# Nanobody designs against a MobA/MobL family protein

The target is a MobA/MobL family protein from Xanthomonas, possibly a single domain of it.

Target sequence: MAIHHTRIKTYSRAKGHSAIAAAAYRGGYLLTDPRSGARHDYRGRAGIIQSRCMAPLGSPAWANDPQALWAAAEAAERRCNSTVCRDFAIALPHELDDPKRWDLTLDIAHRLIERFGFALQASHHRPTKDDPRYFYAHLLATTRRMQASGFSMGASMARRKSNGSVP

Starting nanobody, numbered sequentially along the chain: QVQLVESGGGLVQPGRSLRLSCAASGYTIKNTLSAWYRQAPGKQRELVASIDEYGRTFYADSVKGRFTISRDNGKNTVYLQMNSLKPEDTAVYYCNVEFLRYWGQGTQVTVSS

This is the structural model for those sequences.
């Protein structure tokens, strides 16, 4: 019997989490906290095959840049008790190769974006030592919907198309 | 109330070793990511090492091969073993759990002749 599951973890200001730190860890990025200047440099982290930010059609171009996306997502959640993002961890078939698992990851991400209108960061992770059969998609999704003007406080109110949304 | 208390800092000569400890109370660290950050004077706080709930470790390039992060779940404590210390390792070292949720007060490490 194949075990298929989705695990959801939330990152909230009320609990003191940093979504920027979590995004750097999941994606293998260098991300800097714009308030404190703290550097979260996870570049070269083993087991991360591929990562990419995605947003609805018509979103601002900055939504595809992880630093800009997560800085904006944190800034948009001004109340101290808000959830900034959710991480959907989805088991991927071991039988697919890396490109096909990535295609599946992007397809799932696209369907979630179409349904809910948020932006997200998709990452493709290799199995851990303790569970060598399961690859994972980590889909770190913003709480807020993404619009042409951004979440709520974009630097420009001009409407722009995003070229990052592909089924 | 959650507290993280760092200890083990001090003044040492280059090439020597120190072991930092971060003891947690009011919070169980075994099911989350723990990390060490450091901040040198005039610089931004930066990630040094992390250990996740599965025991997977990560190290900044500047400390790979010299530093080892570990966790003792029975003592609810995270450690940073720092070998072959260099003057550029001089900083205040902070432990942190659950993606910046809880921070310790910091412990000073000074590497000088």
């Amino acid at each position: 019997m194949a075990i298929h599951h989705t695990r959801i973890k939330t990152y909230s200001r009320a609990k003191g989490h940093s979504a920027i730190a979590a995004a750097a860890y999941r994606g293998g990025y260098l991300l800097t906290d714009p308030r404190s200047g703290a550097r979260h440099d996870y570049r070269g982290r083993a087991g991360i095959i591929q990562s990419r930010c995605m947003a609805p059609l018509g979103s601002p171009a900055w939504a595809n840049d992880p630093q800009a996306l997560w800085a904006a997502a944190e800034a948009a959640e001004r109340r101290c008790n808000s959830t900034v993002c959710r991480d959907f961890a989805i088991a991927l078939p071991h039988e697919l190769d890396d490109p096909k698992r990535w295609d599946l990851t992007l397809d799932i991400a696209h369907r979630l974006i179409e349904r809910f209108g948020f932006a997200l960061q998709a990452s493709h992770h290799r199995p851990t030592k303790d569970d060598p059969r399961y690859f994972y998609a980590h889909l770190l999704a913003t709480t807020r919907r993404m619009q042409a003007s951004g979440f709520s406080m974009g630097a420009s109110m001009a409407r722009r198309k995003s070229n990052g949304s592909v089924p | 109330q959650v507290q993280l208390v760092e200890s083990g800092g001090g003044l040492v000569q280059p090439g020597r070793s120190l072991r930092l400890s971060c003891a947690a109370s009011g919070y169980t660290i075994k099911n989350t990511l723990s990390a060490w950050y450091r901040q040198a004077p005039g610089k931004q706080r930066e990630l040094v090492a992390s250990i996740d709930e599965y025991g997977r470790t990560f190290y900044a390039d500047s400390v790979k091969g010299r530093f080892t992060i570990s966790r003792d779940n029975g003592k609810n404590t995270v450690y940073l073993q720092m070998n072959s210390l260099k003057p550029e390792d001089t900083a205040v070292y902070y432990c942190n759990v659950e993606f910046l949720r809880y921070w310790g007060q910091g412990t000073q490490v000074t590497v000088s002749s």

Nothing here comes from a binding measurement; every structure and outcome is a prediction.

## F99T

Predicted affinity following F99T turns out much lower than for the starting design, the first reference. In CDR3, Phe99 lies against target Tyr11, Ala21, Ala22 and Tyr25, and its backbone hydrogen-bonds with that of target Ser18. With threonine, no reliable binding pose emerges. The short, polar side chain probably cannot cover this hydrophobic patch.

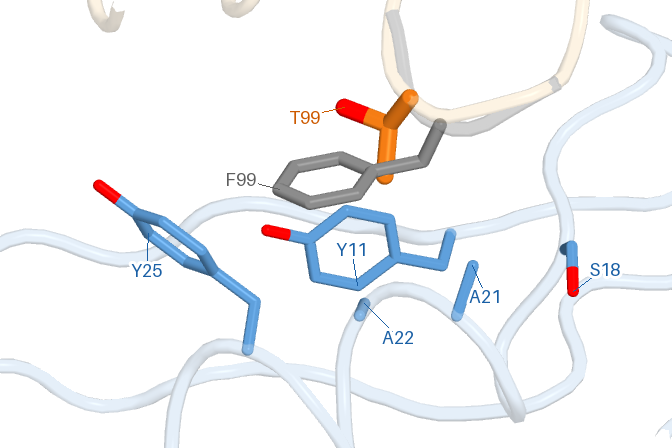
F99T laid onto the reference pose near target Tyr11, Ala21, Ala22 and Tyr25, with the old side chain gray, the new one orange and target residues blue. The close-ups each come from a single predicted structure, whose polar contacts are dashed; the text counts only contacts that most of the models share.

## D52W and R101Y

The D52W and R101Y substitutions sharply reduce predicted affinity. In the reference, Asp52 of CDR2 hydrogen-bonds to target Tyr25. Arg101 of CDR3 runs along target Lys15, Gly16 and His17, bonding to the Lys15 backbone. The new design has no dependable pose. Bulky rings may suit these polar contacts poorly, but either change could be responsible.

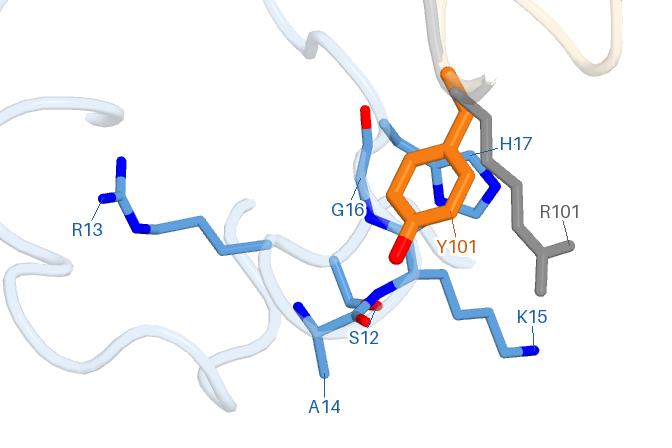
R101Y laid onto the reference pose beside target Lys15, Gly16 and His17.

## F99G

Modelled binding after F99G is far weaker. Glycine removes the ring that meets the target's Tyr11 and its helix at Ala21, Ala22 and Tyr25, and the nanobody finds no settled position. Glycine can still form backbone hydrogen bonds, so the likely costs are lost packing and a floppier CDR3.

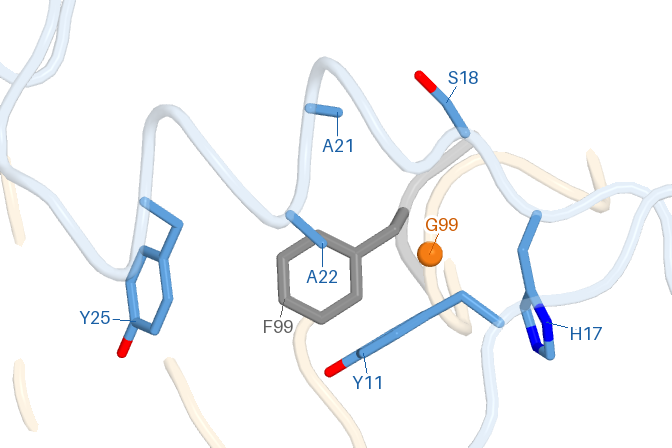
F99G laid onto the reference pose among target Tyr11, Ser18, Ala21, Ala22 and Tyr25.

## D52E and E98Y

With D52E and E98Y, the binder is predicted to be much looser than the reference. Glutamate keeps the charge of Asp52 but lengthens the side chain that bonds to target Tyr25. Tyrosine replaces Glu98 of CDR3, which touches and hydrogen-bonds to target His17. Either could upset a polar pairing, and with no trustworthy pose their effects cannot be separated.

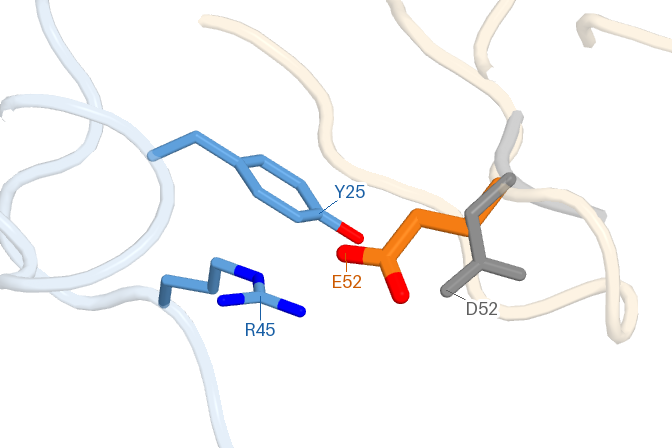
D52E laid onto the reference pose near target Tyr25 and Arg45.

## F58L

For F58L, the prediction is greatly reduced binding. Phe58 in CDR2 rests against target Asp41, Tyr42 and Arg45, and leucine yields no convincing complex. Hydrophobicity alone seems insufficient here, perhaps because a flat ring fits against tyrosine and arginine better than a branched chain does.

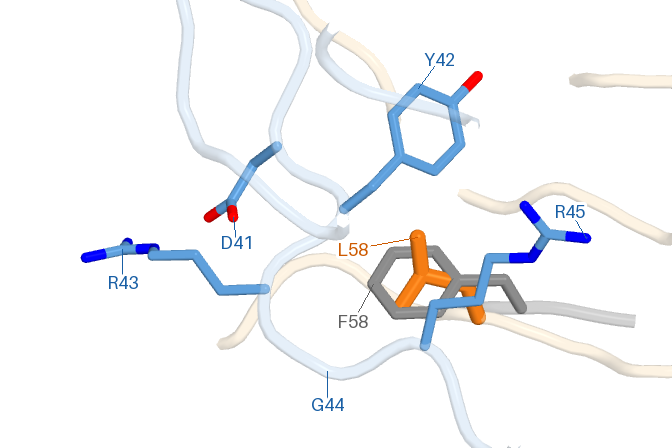
F58L beside the target stretch from Asp41 to Arg45.

## L33W and L100Q

If the binder carries L33W and L100Q, it is expected to bind far less strongly. Trp33 in CDR1 contacts target Tyr25, as Leu33 does. In CDR3, Leu100 touches target Ser18, Ala21 and His40, whereas Gln100 reaches only Ala21.

The pose moves, Glu98 loses its packing and hydrogen bond with target His17, and Phe99 loses its backbone bond with target Ser18. Extra bulk at 33 or polarity at 100 could be displacing CDR3.

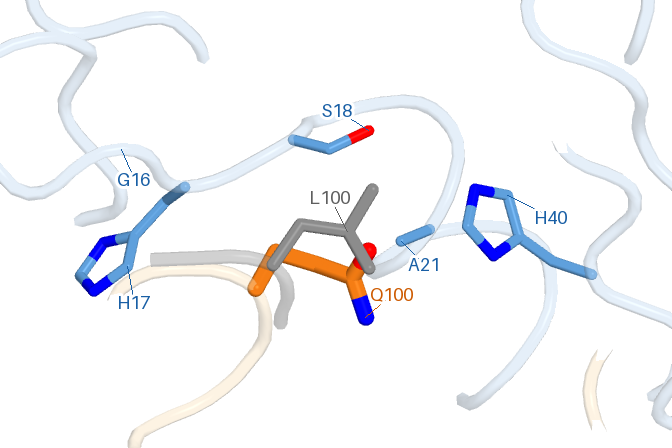
L100Q near target Ser18, Ala21 and His40.

## S50E and F99Y

Computed affinity following S50E and F99Y falls steeply. Ser50 in CDR2 only grazes target Tyr25 and Tyr42, and glutamate puts a larger, charged group beside those rings. Tyr99 keeps an aromatic ring but adds a hydroxyl at the hydrophobic patch around target Ala21 and Ala22. No reliable pose results, and crowding or a buried polar group at either site is plausible.

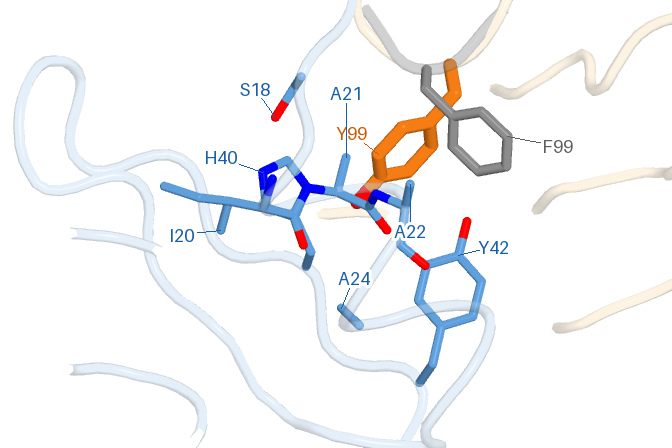
F99Y laid onto the reference pose near target Ala21, Ala22, His40 and Tyr42.

## F58M

The F58M substitution greatly reduces modelled affinity. The Phe58 contacts with target Asp41, Tyr42 and Arg45 give way to an uncertain pose. Even a flexible hydrophobic chain apparently cannot stand in for the ring.

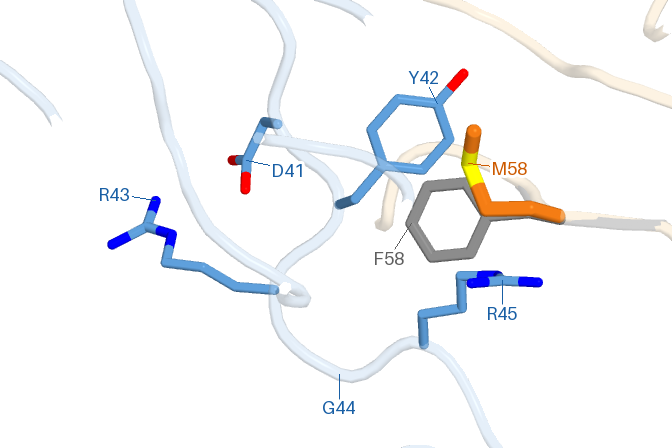
F58M alongside target Asp41, Tyr42 and Arg45.

## L100F and R101S

Predicted binding after L100F and R101S is stronger, and this design becomes the reference. Where Leu100 touches target Ser18, Ala21 and His40, Phe100 lies along target Lys15, Gly16 and His17, the loop previously covered by Arg101. Ser101 replaces the arginine's bond to the target Lys15 backbone with hydrogen bonds to the Gly16 backbone, including one from its own main chain.

In the framework, Gln44 moves its packing from target Gly37 to Arg39, and binder Arg45 gains contact with target Ala38. Glu98 loses its hold on target His17. The ring and small polar neighbor may complement the target loop as a pair, but neither can be credited alone.

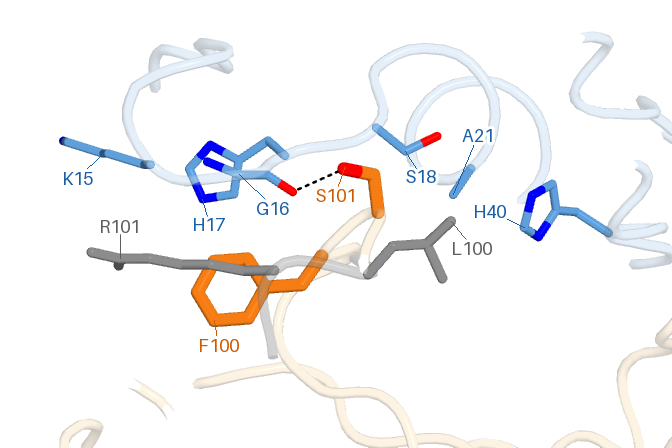
L100F and R101S with target Lys15 to Ser18, Ala21 and His40.

## G55H and F58Y

With G55H and F58Y, the binder is expected to be much looser than the new reference. Gly55 has no lasting target contact, though replacing glycine may strain the CDR2 loop. Tyr58 adds a hydroxyl to the ring that meets target Asp41, Tyr42 and Arg45. No dependable pose forms, and the loss cannot be assigned to tyrosine alone.

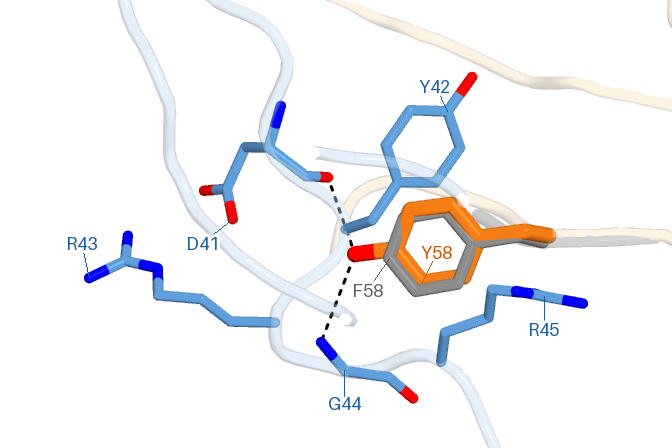
F58Y near target Asp41, Tyr42 and Arg45.

## Y54T and F58D

For Y54T and F58D, the prediction is much weaker binding. Tyr54 in CDR2 only brushes target Asp130, while Thr54 contacts both Thr128 and Asp130. Asp58 touches target Arg45 and forms a salt bridge with it, but gives up the phenylalanine's contacts with Asp41 and Tyr42.

Binder Arg56 gains a bond to the target Ala46 backbone, Glu98 regains contact with target His17, and Ser50 leaves target Tyr42. The additions apparently do not repay the lost packing, although Y54T may share the cost.

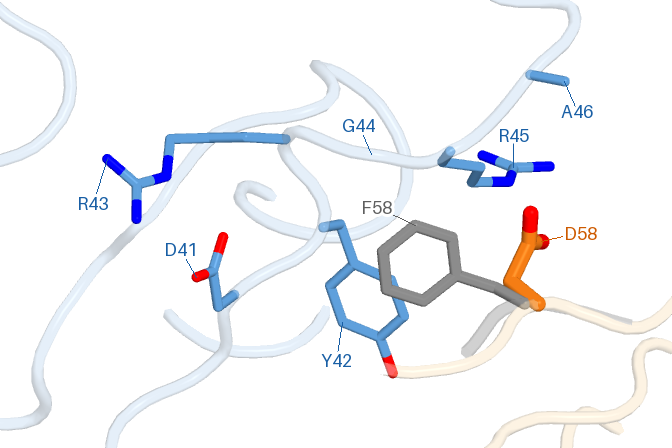
F58D with target Asp41, Tyr42, Arg45 and Ala46.

## K30S

If the binder carries K30S, it is predicted to bind more strongly, and this change joins L100F and R101S in the reference. Neither lysine nor serine at this CDR1 position makes a persistent target contact. The only difference at the interface is that Phe100 stops touching target Gly16, so the contacts do not explain the gain.

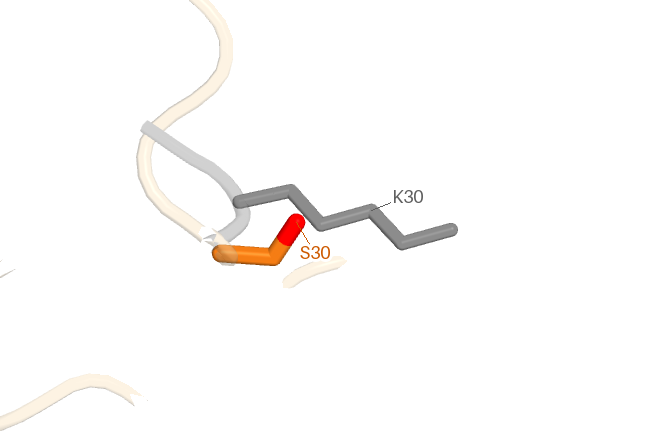
K30S, with no target residue close enough to be drawn.

## R56D

Predicted affinity following R56D turns out much lower. Arg56 in CDR2 rests on target Thr128 and sits near the like charge of target Arg45, yet reversing its charge brings no salt bridge. Asp56 has no stable target contact, Ser50 loses target Tyr42, and Phe58 loses target Asp41. The long arginine chain may help seat CDR2, outweighing any repulsion.

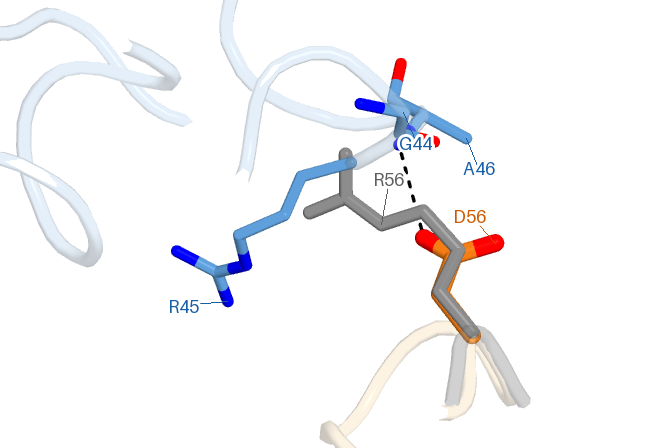
R56D near target Gly44, Arg45 and Ala46, with the old binder laid onto the new pose.

## F58N and S101R

The F58N and S101R substitutions reduce predicted affinity. Asn58 touches target Arg45 and bonds to its backbone, but lacks the ring's contacts with Asp41 and Tyr42. Ser50 also loses target Tyr42.

Arg101 keeps the main-chain bond with target Gly16 and packs against it, while losing the serine's other Gly16 bond and its Ser18 contact. It gains a bond to the target His17 backbone and a salt bridge with target Glu74, but approaches the positive charges of target Arg13 and Arg35. These effects may partly cancel.

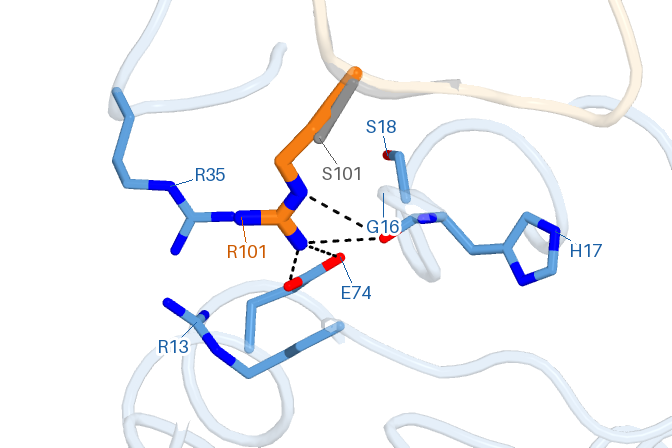
S101R among target Arg13, Gly16, His17, Ser18, Arg35 and Glu74.

## R56D and F58N

Modelled binding after R56D and F58N is far weaker. Asp56 gives up target Thr128 to touch target Arg45 and bond to the Ala46 backbone. Asn58 exchanges the ring's packing for a bond to the target Asp41 backbone, and Ser50 again leaves target Tyr42. R56D is already very costly alone, and the new hydrogen bonds do not appear to rescue it.

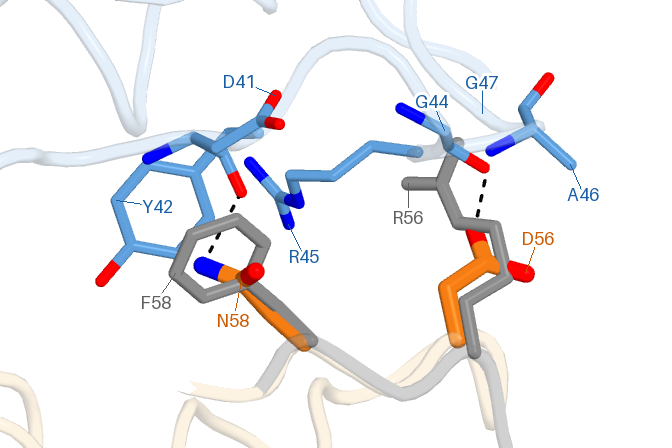
F58N and R56D near target Asp41, Tyr42, Arg45 and Ala46, with the old binder laid onto the new pose.

## D52L and F100Y

With D52L and F100Y, the binder is predicted to be much looser than the reference. Leucine cannot make the side-chain hydrogen bond of Asp52 to target Tyr25, and tyrosine adds a hydroxyl to the ring resting on target His17. The pose is unreliable. Every replacement of Asp52 accompanies a large loss, which suggests that its bond matters, but none is tested alone.

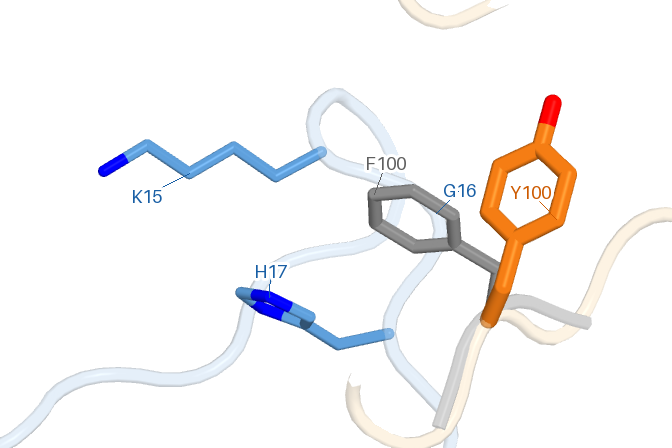
F100Y beside target Lys15, Gly16 and His17.

## F58N

For F58N alone, the prediction is reduced binding. Asn58 again touches target Arg45 and bonds to its backbone, while the contacts of position 58 with target Asp41 and Tyr42, and of Ser50 with target Tyr42, disappear. The drop is milder than leucine or methionine causes in the starting design, possibly because the hydrogen bond partly compensates. It could also account for the loss with F58N and S101R together, leaving the effect of Arg101 uncertain.

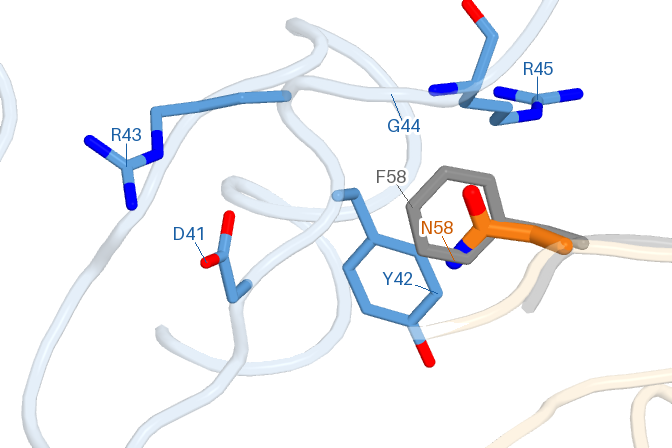
F58N next to target Asp41, Tyr42 and Arg45.

## E98R and Y102S

If the binder carries E98R and Y102S, it is expected to bind far less strongly. In the reference, Glu98 only skims target Lys9 and His17, and Tyr102 skims target Gly16. Such light contacts do not explain why no credible pose remains. Arg98 may be repelled by target Lys9, or Ser102 may leave CDR3 less well supported.

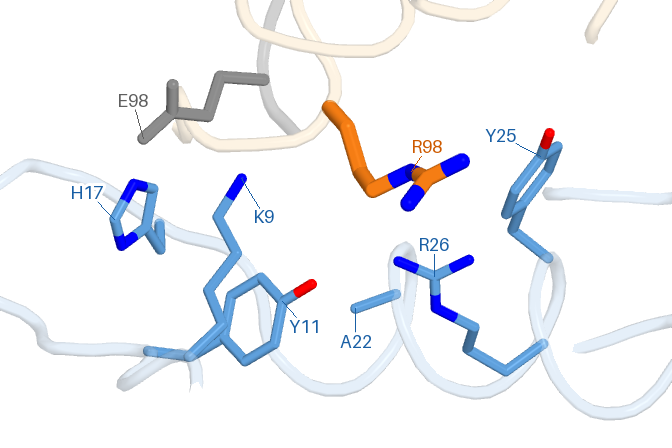
E98R laid onto the reference pose near target Lys9, Tyr11, His17 and Arg26.

## The final design and what the target favors

The best design carries K30S, L100F and R101S. It is predicted to bind much more strongly than the starting nanobody, with a confidently modelled interface.

Final sequence: QVQLVESGGGLVQPGRSLRLSCAASGYTISNTLSAWYRQAPGKQRELVASIDEYGRTFYADSVKGRFTISRDNGKNTVYLQMNSLKPEDTAVYYCNVEFFSYWGQGTQVTVSS

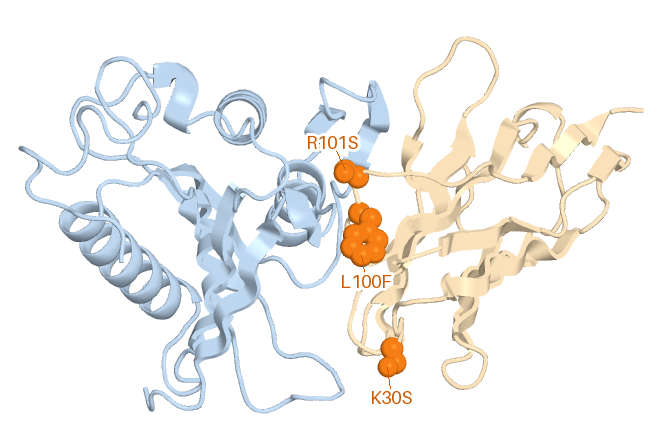
The whole final complex, with the target pale blue, the binder pale orange and the changes K30S, L100F and R101S as orange spheres.

The predictions favor phenylalanine at binder position 99, against target Tyr11, Ala21, Ala22 and Tyr25, and at 58, against target Asp41, Tyr42 and Arg45. Single changes support both, with small side chains disfavored at 99 and aliphatic or small polar ones at 58. Arg56 is also preferred to aspartate, despite the nearby target Arg45.

Along the target loop from Gly16 to Ser18, the favored pairing is an aromatic Phe100 with a small, hydrogen-bonding Ser101. Ser30 helps without a direct contact. Asp52 and Leu33 at target Tyr25, and the small Ser50 at target Tyr42, are reasonable to keep, though that evidence comes only from paired changes.

The framework also contributes, untested by any change: binder Tyr37 bonds to target His40, while binder Gln44, Arg45 and Leu47 bond to the backbone of the target strand at Gly37 and Arg39.

The predictions argue against trading ring packing for a salt bridge or hydrogen bond, or reversing a charge merely because a like charge is near. They also give no support to replacing the interface phenylalanines with tyrosine, although each such design includes a second change.